# Swapping residues in a minibinder against a DUF2846 protein

The target was a DUF2846 domain-containing protein from Acidobacteriota.

Target sequence: MKNTVYRITGFLGLALLATIQDARAQEPVLASIPFQFTAGQMTLPAGEYKVQRMNDDSSALLVRSTDGNEATIVMTFAASVNAPQTQTKLIFHRYGNHYFLAQVWTAGSTRGRALTKSAKEKEQALGARNEKPDRVTIVARLIPPKP

Starting binder: SEKKYNEMLDAMLKWLSEIESGKEKPVKVFKMSKERYEGMKSFFLKNGQYDKAYRLVEAHDKLNSGLQ

Predicted structure:
């Protein structure tokens, strides 16, 4: 009867899988980070940050203070878990008093972003005789991007 | 790698576009390591991608100037 209905339904099915992956994972994460930290190669002060992928299919993640003072862009790769996250959160690797942004997760998602260990982090790990860092979790919230 | 450099440039250009259109406010300090900036610029130049090298320099300057 309606070839258009089958095409739309099939296209929506494929687009739903691709669109869910691309479009909705880019809502900003808002976090109050109570320590100085390193994101990629750049050190940022304690403060409130918005963390956001700028493009739907991009590995680049913008880390921007909400007071408008500082920002950086870091490269990330996909991470996944078997069950949806119950919290929006940032995970840091801590070596003594040195914190390195490692992962970003959003509530309700099985997908997140992870950062490769930077040269700075690798140096900290060697100084710690390759002991595992502490994993520090900062609970955050997902906010809609501004229109 | 080329993919990573293109993705970084595209993110910078999109961010700059949002600032210029008024959707986002400018930032006082955009932190990008000299190693990454010079590495990207050198890569584009060595591969004959002169438009991308120019756009990188322009975007980096604009994002760091606070004048949008």
């Amino acid at each position: 009867m309606k070839n258009t209905v089958y095409r739309i339904t099939g296209f929506l099915g494929l687009a739903l899988l691709a669109t869910i992956q691309d479009a909705r994972a880019q809502e900003p994460v808002l976090a109050s980070i109570p320590f100085q930290f390193t994101a990629g190669q750049m050190t940022l002060p304690a403060g409130e940050y918005k963390v956001q992928r700028m493009n739907d299919d991009s590995s680049a993640l913008l880390v921007r203070s909400t007071d408008g003072n500082e920002a950086t862009i870091v490269m990330t790769f996909a991470a996944s878990v078997n069950a949806p996250q119950t919290q929006t959160k940032l995970i840091f690797h801590r070596y003594g008093n040195h914190y390195f942004l490692a992962q970003v997760w959003t509530a309700g998602s099985t997908r997140g972003r992870a950062l490769t260990k930077s040269a700075k982090e690798k140096e900290q790990a060697l100084g710690a005789r390759n002991e595992k860092p502490d994993r520090v979790t900062i609970v955050a919230r997902l906010i809609p991007p501004k229109p | 790698s080329e993919k990573k450099y293109n993705e970084m440039l595209d993110a910078m250009l999109k961010w700059l576009s949002e600032i210029e259109s008024g959707k986002e406010k400018p930032v006082k300090v955009f932190k990008m390591s000299k190693e990454r900036y010079e590495g990207m610029k050198s890569f584009f130049l060595k591969n004959g991608q002169y438009d991308k090298a120019y756009r990188l320099v322009e975007a980096h300057d604009k994002l760091n100037s606070g004048l949008q």

All structures and binding changes here were computed predictions, not measurements.

## Design 1: V27P and E35Q

The binder's loop residue Val27 rested against target Gly68, Glu70 and Ala71, while Glu35, in its second helix, grazed target Gln41. Predicted binding was about equivalent after the swaps. Pro27 made only faint contact and Gln35 no lasting contact, but gains elsewhere, including binder Met12 against target Ile73, may have compensated. The starting binder remained the working design.

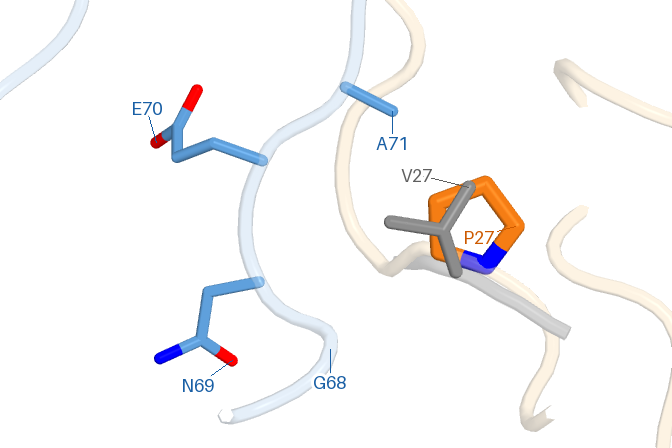
V27P beside target Gly68 to Ala71, with the old side chain gray, the new one orange and target residues blue. Dashes in these pictures mark polar contacts in a single prediction; some don't hold up in repeat predictions, and the text doesn't count them.

## Design 2: V27M and F30Y

In the same binder loop as Val27, Phe30 lay against target Thr72 and Ile73. Checked in silico, this pair looked like a large downgrade. The binder could no longer be placed reliably, so the cause was unclear.

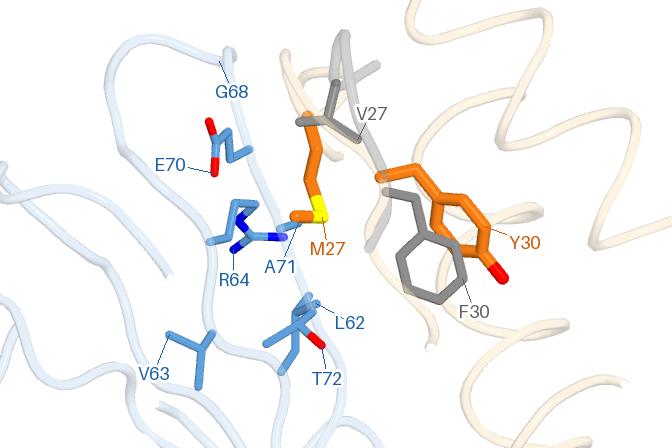
V27M and F30Y overlaid on the earlier pose, near target Arg64, Glu70 and Thr72.

## Design 3: K14R and E18F

In the binder's first helix, Lys14 leaned on target Met54 and hydrogen-bonded to its backbone, while Glu18 just brushed it. Swapping in arginine and phenylalanine left a much weaker predicted binder. Added bulk may have been unwelcome, but no dependable pose emerged to show it.

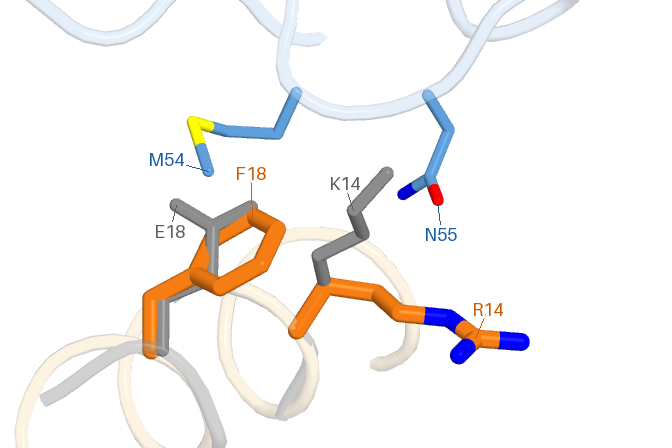
K14R and E18F overlaid on the earlier pose, near target Met54 and Asn55.

## Design 4: V29F, F30L and E35H

Binder Val29 paired its backbone with target Asn69 and Ala71. It changed together with Phe30, on target Thr72 and Ile73, and the peripheral Glu35. The prediction suggested far weaker binding than the working design's. With the pose uncertain, no single swap could be blamed.

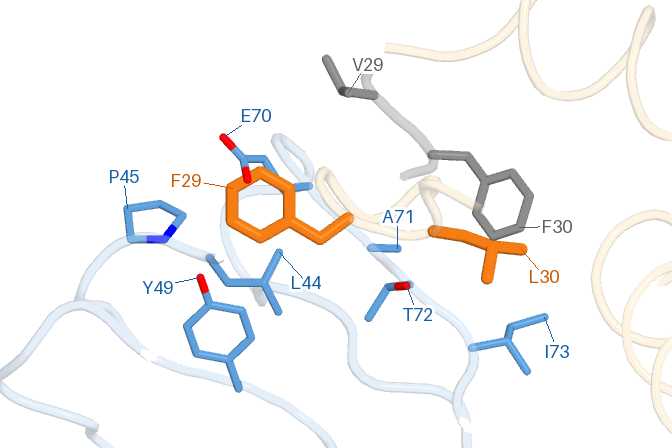
V29F and F30L overlaid on the earlier pose, near target Leu44 and Glu70 to Ile73.

## Design 5: K4G and E7A

On the binder's first helix, Lys4 touched target Met75 and Glu7 hydrogen-bonded to target Ser59. Where these swaps were made, predicted affinity fell steeply, and no trustworthy pose remained. Shortening both side chains probably removed those contacts, and glycine may also have loosened the helix.

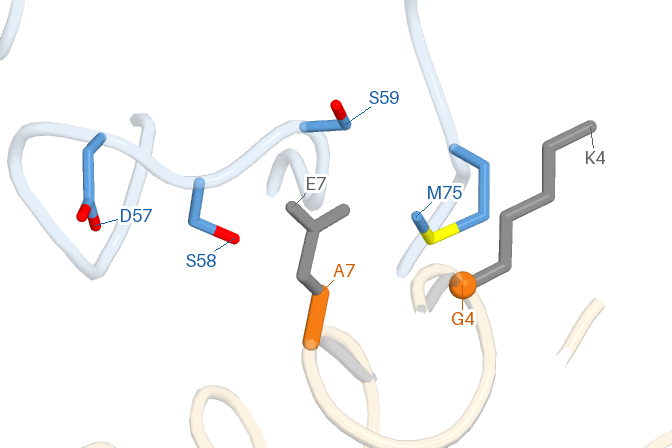
K4G and E7A overlaid on the earlier pose, near target Ser59 and Met75.

## Design 6: M12V and S33Q

Met12, in the binder's first helix, scarcely reached target Ile73, and loop residue Ser33 hydrogen-bonded to target Gln41. Against the working design, predicted binding was worse. Placement was uncertain, though valine's poor fit to helices or glutamine's extra length could have contributed.

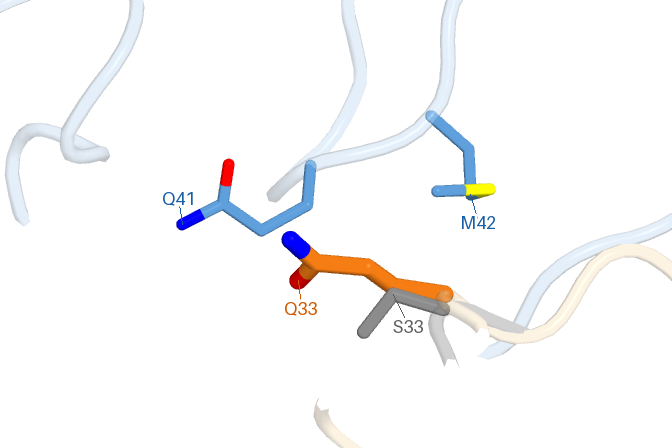
S33Q beside target Gln41 and Met42.

## Design 7: D10Y and K28H

The binder's helical Asp10 had no lasting target contact, whereas loop residue Lys28 touched target Asn69 and shared a backbone hydrogen bond with Gly68. In silico, the pair looked like a major step down. It gave no reliable contacts to explain why.

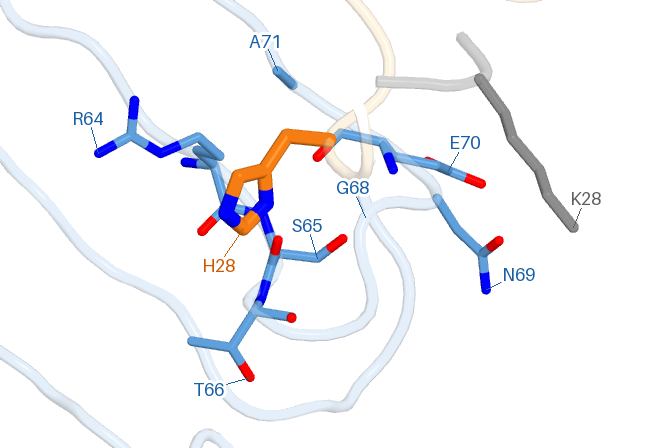
K28H overlaid on the earlier pose, near target Gly68 and Asn69.

## Design 8: A11V and V29I

Ala11, in the binder's first helix, sat against target Met54 and Ile73, while Val29 paired backbones with target Asn69 and Ala71. Swapping in these larger residues left about as good a predicted binder. Val11 additionally reached target Ala60 and Ile29 touched target Glu70, suggesting spare room with little reward for filling it. Neither swap was kept.

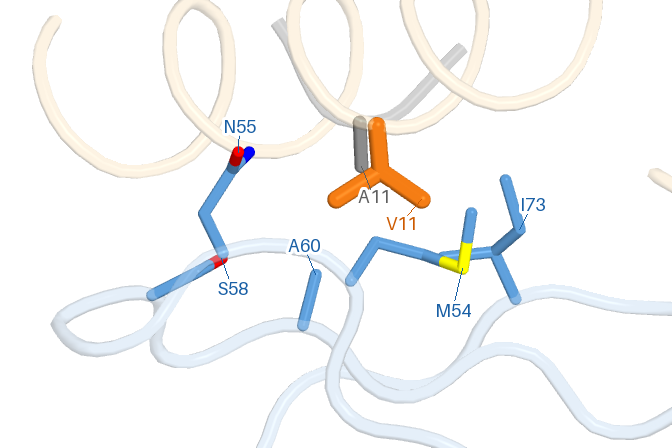
A11V beside target Met54, Ala60 and Ile73.

## Design 9: A11S and E35A

Binder Ala11, on target Met54 and Ile73, now changed alongside Glu35, which skimmed target Gln41. The swaps were expected to weaken binding greatly. No convincing pose emerged, but a hydroxyl would plausibly suit this greasy patch less than alanine or valine did.

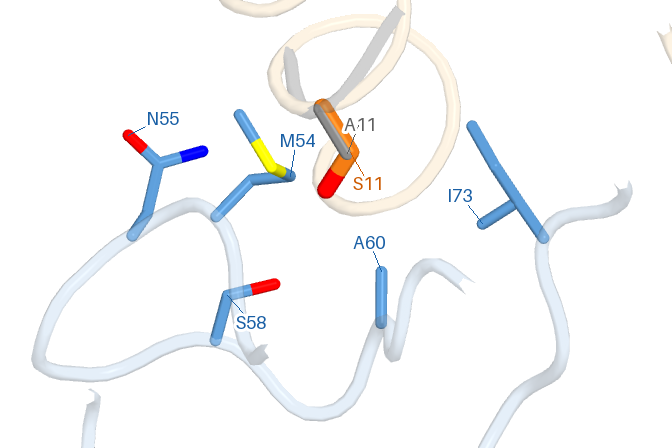
A11S overlaid on the earlier pose, near target Met54 and Ile73.

## Design 10: V27I, V29K and K31L

Binder Val27 and Val29 ran along target Gly68 to Ala71. Further along the loop, Lys31 touched target Met42, hydrogen-bonded to Thr43's backbone and formed a salt bridge with Glu70. With all three swaps made, predicted affinity climbed sharply, giving a new working design.

Leu31 gave up those polar side-chain contacts and nestled against target Met42, Leu44 and Glu70, keeping its backbone bonds to Ala71 and Thr72. Binder Ile27 added target Arg64 and Asn69, and Lys29 preserved the backbone pairing. Hydrophobic packing probably outweighed the lost salt bridge, though no swap was tested alone.

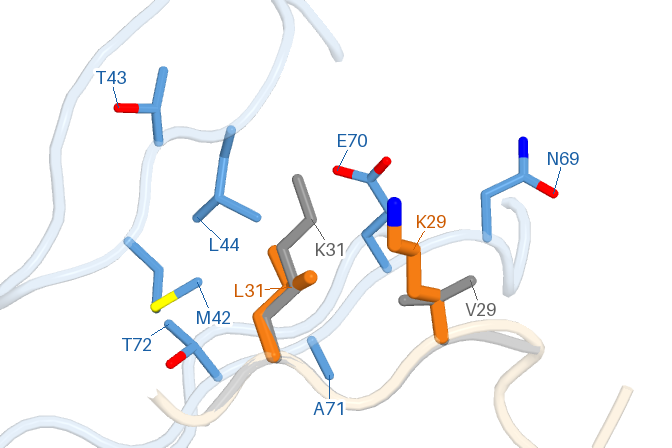
K31L and V29K beside target Met42, Leu44, Asn69 and Glu70.

## Design 11: K4M and R36Q

Binder Lys4 lay on target Met75, and Arg36, in the second helix, hydrogen-bonded to target Gln41. Predicted binding was better than the working design's, and both swaps were kept. Met4 still touched target Met75, while Gln36 made no steady contact. An uncharged, greasy partner may have suited that methionine better, although the two effects were not separated.

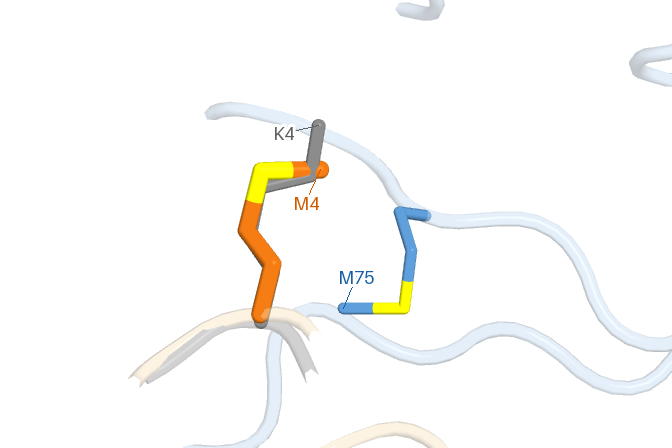
K4M beside target Met75.

## Design 12: K14L and L31A

Binder Lys14 now rested on target Met54 and Asn55, and Leu31 on target Met42, Leu44 and Glu70. Checked computationally, the pair looked like a severe downgrade. Leu14 touched only target Met54. Ala31 kept its backbone bonds but lost target Leu44 and Glu70, so thinner packing at both sites was a likely cause.

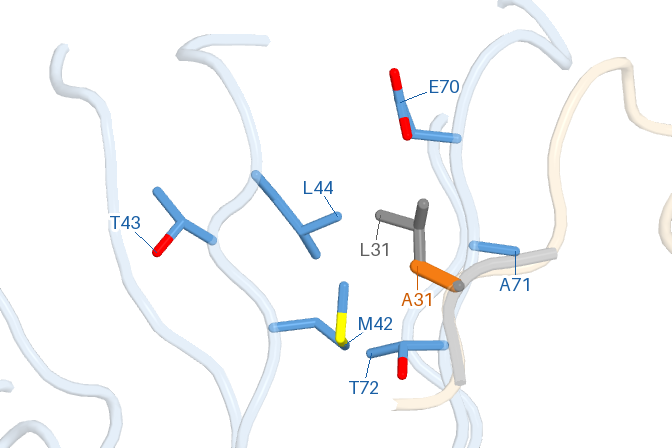
L31A beside target Met42, Leu44 and Glu70.

## Design 13: W15V and E35Y

Trp15, in the binder's first helix, covered target Leu62 and Ala71, while Glu35 still grazed target Gln41. Swapping in valine and tyrosine left a stronger predicted binder, which became the working design. Val15 met target Met54 and Leu62, Tyr35 made no steady contact, and binder Lys14 gained a hydrogen bond to target Asn55. The helix may have settled differently, but some loop packing vanished, so the contacts did not fully explain the gain.

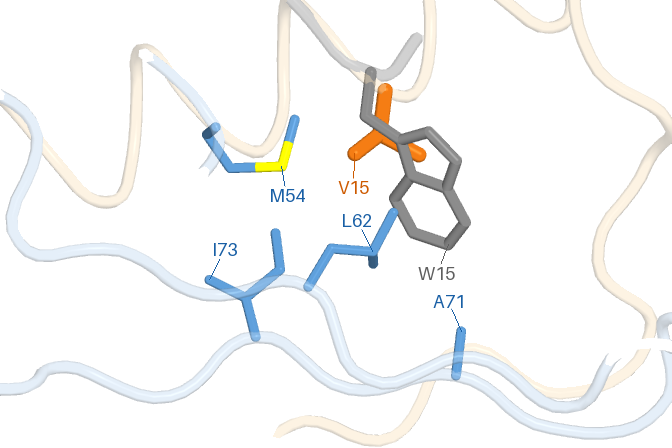
W15V beside target Met54, Leu62 and Ala71.

## Design 14: K14Q and V15F

Binder Lys14 hydrogen-bonded to target Asn55 and the Met54 backbone, and Val15 touched target Met54 and Leu62. The swaps were expected to leave binding about equally strong, and were not kept. Gln14 reproduced both hydrogen bonds, hinting that positive charge was dispensable. Phe15 lay on target Leu62 and Ala71, as tryptophan had.

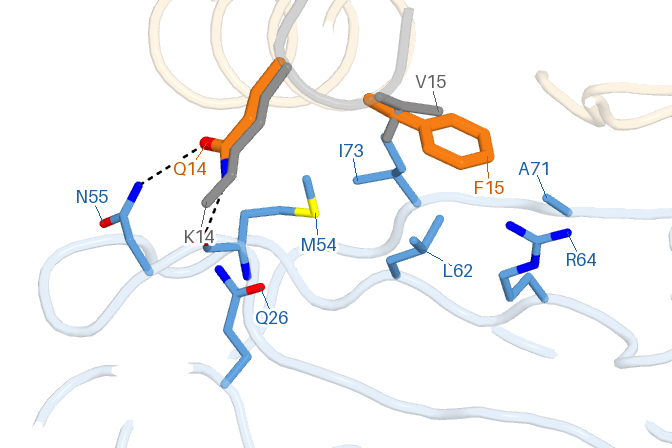
K14Q and V15F beside target Met54, Asn55, Leu62 and Ala71.

## Design 15: K14L and L31I

Binder Lys14 bonded to target Met54 and Asn55, while Leu31 spanned target Met42, Leu44 and Glu70. Where these swaps were made, modelled affinity dropped steeply. Leu14 lost both hydrogen bonds, and Ile31, branching nearer its backbone, missed target Leu44. Because design 12 also contained K14L, the cost of replacing Leu31 remained unresolved.

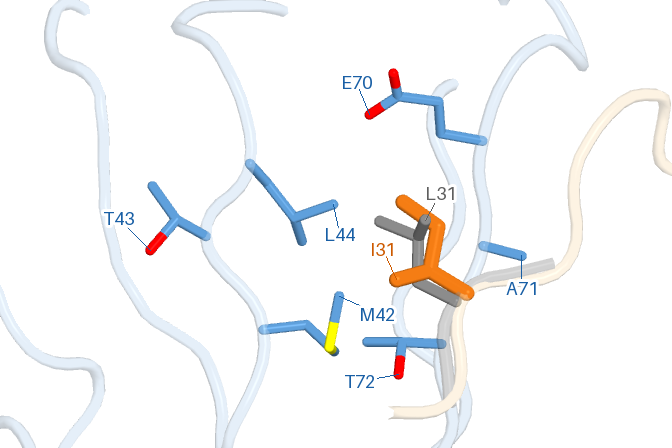
L31I beside target Met42, Leu44 and Glu70.

## Design 16: K14H and K29Y

Binder Lys14, bonded to target Met54 and Asn55, changed here with Lys29, which touched target Glu70 and paired backbones with Asn69 and Ala71. Computed binding was worse than the working design's. His14 lost its hydrogen bonds, while Tyr29 kept the pairing but left target Glu70. Either loss could have mattered.

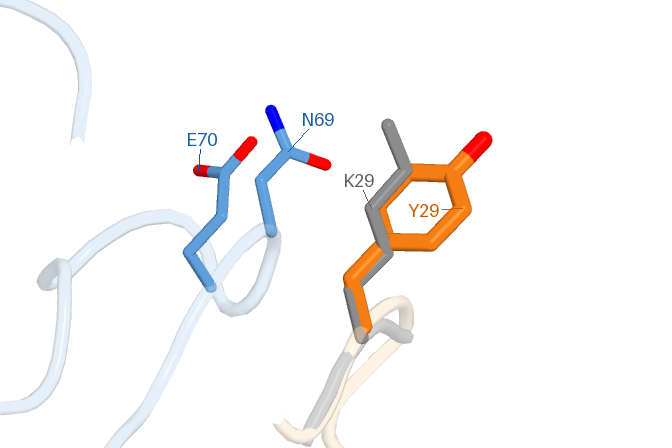
K29Y beside target Asn69 and Glu70.

## Design 17: P26H, I27Q and S33T

In the binder's loop, Pro26 brushed target Gly68, Ile27 touched target Ala71, and Ser33 hydrogen-bonded to target Gln41. In silico, the trio looked like a large downgrade. Losing proline's stiffness or isoleucine's packing may have unsettled the loop, but the pose was too uncertain to tell.

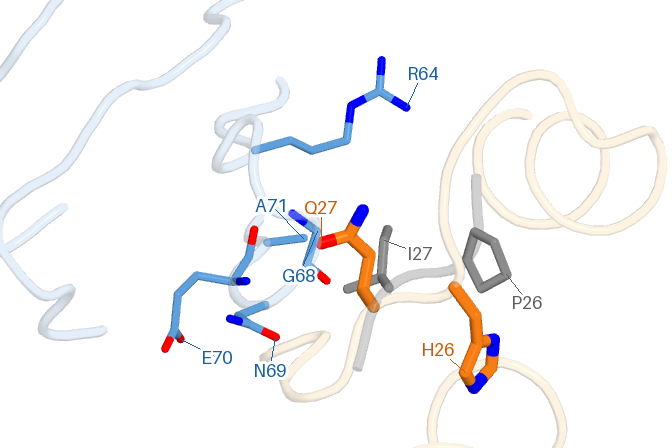
P26H and I27Q overlaid on the earlier pose, near target Arg64, Gly68 and Ala71.

## The final design

Design 13 was the best overall, carrying K4M, W15V, V27I, V29K, K31L, E35Y and R36Q. Its interface was confidently modelled, and its predicted binding was far better than the starting binder's.

Final binder: SEKMYNEMLDAMLKVLSEIESGKEKPIKKFLMSKYQYEGMKSFFLKNGQYDKAYRLVEAHDKLNSGLQ

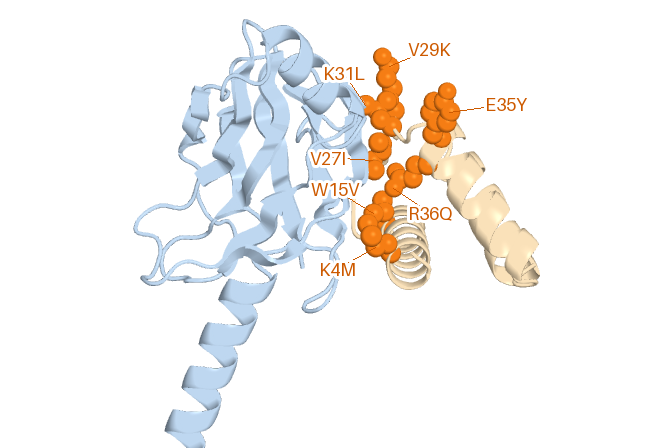
The final complex, with the target pale blue, the binder pale orange and side chains changed from the start as orange spheres.

## What this target wants from a binder

The predictions favored a loop whose backbone at binder positions 28, 29 and 31 paired with target Gly68, Asn69 and Ala71. The best loop placed leucine at 31 against target Met42 and Leu44, supported by binder Ile27, Lys29 and Phe30, with Ser33 bonding to target Gln41.

Along the binder's first helix, they favored nonpolar side chains at 4, 8, 11 and 15 over target Met75, Ile73, Met54 and Leu62. Alanine or valine served at 11, and valine sufficed at 15. The polar anchors were binder Glu7, reaching target Ser59, and a flexible hydrogen-bond donor at 14, lysine or glutamine, reaching target Met54 and Asn55.

Changes to avoid included trimming binder positions 4 and 7, serine at 11, leucine, histidine or arginine at 14, and replacing Phe30 or Leu31. Each came with other swaps, so these remained cautions drawn from combinations.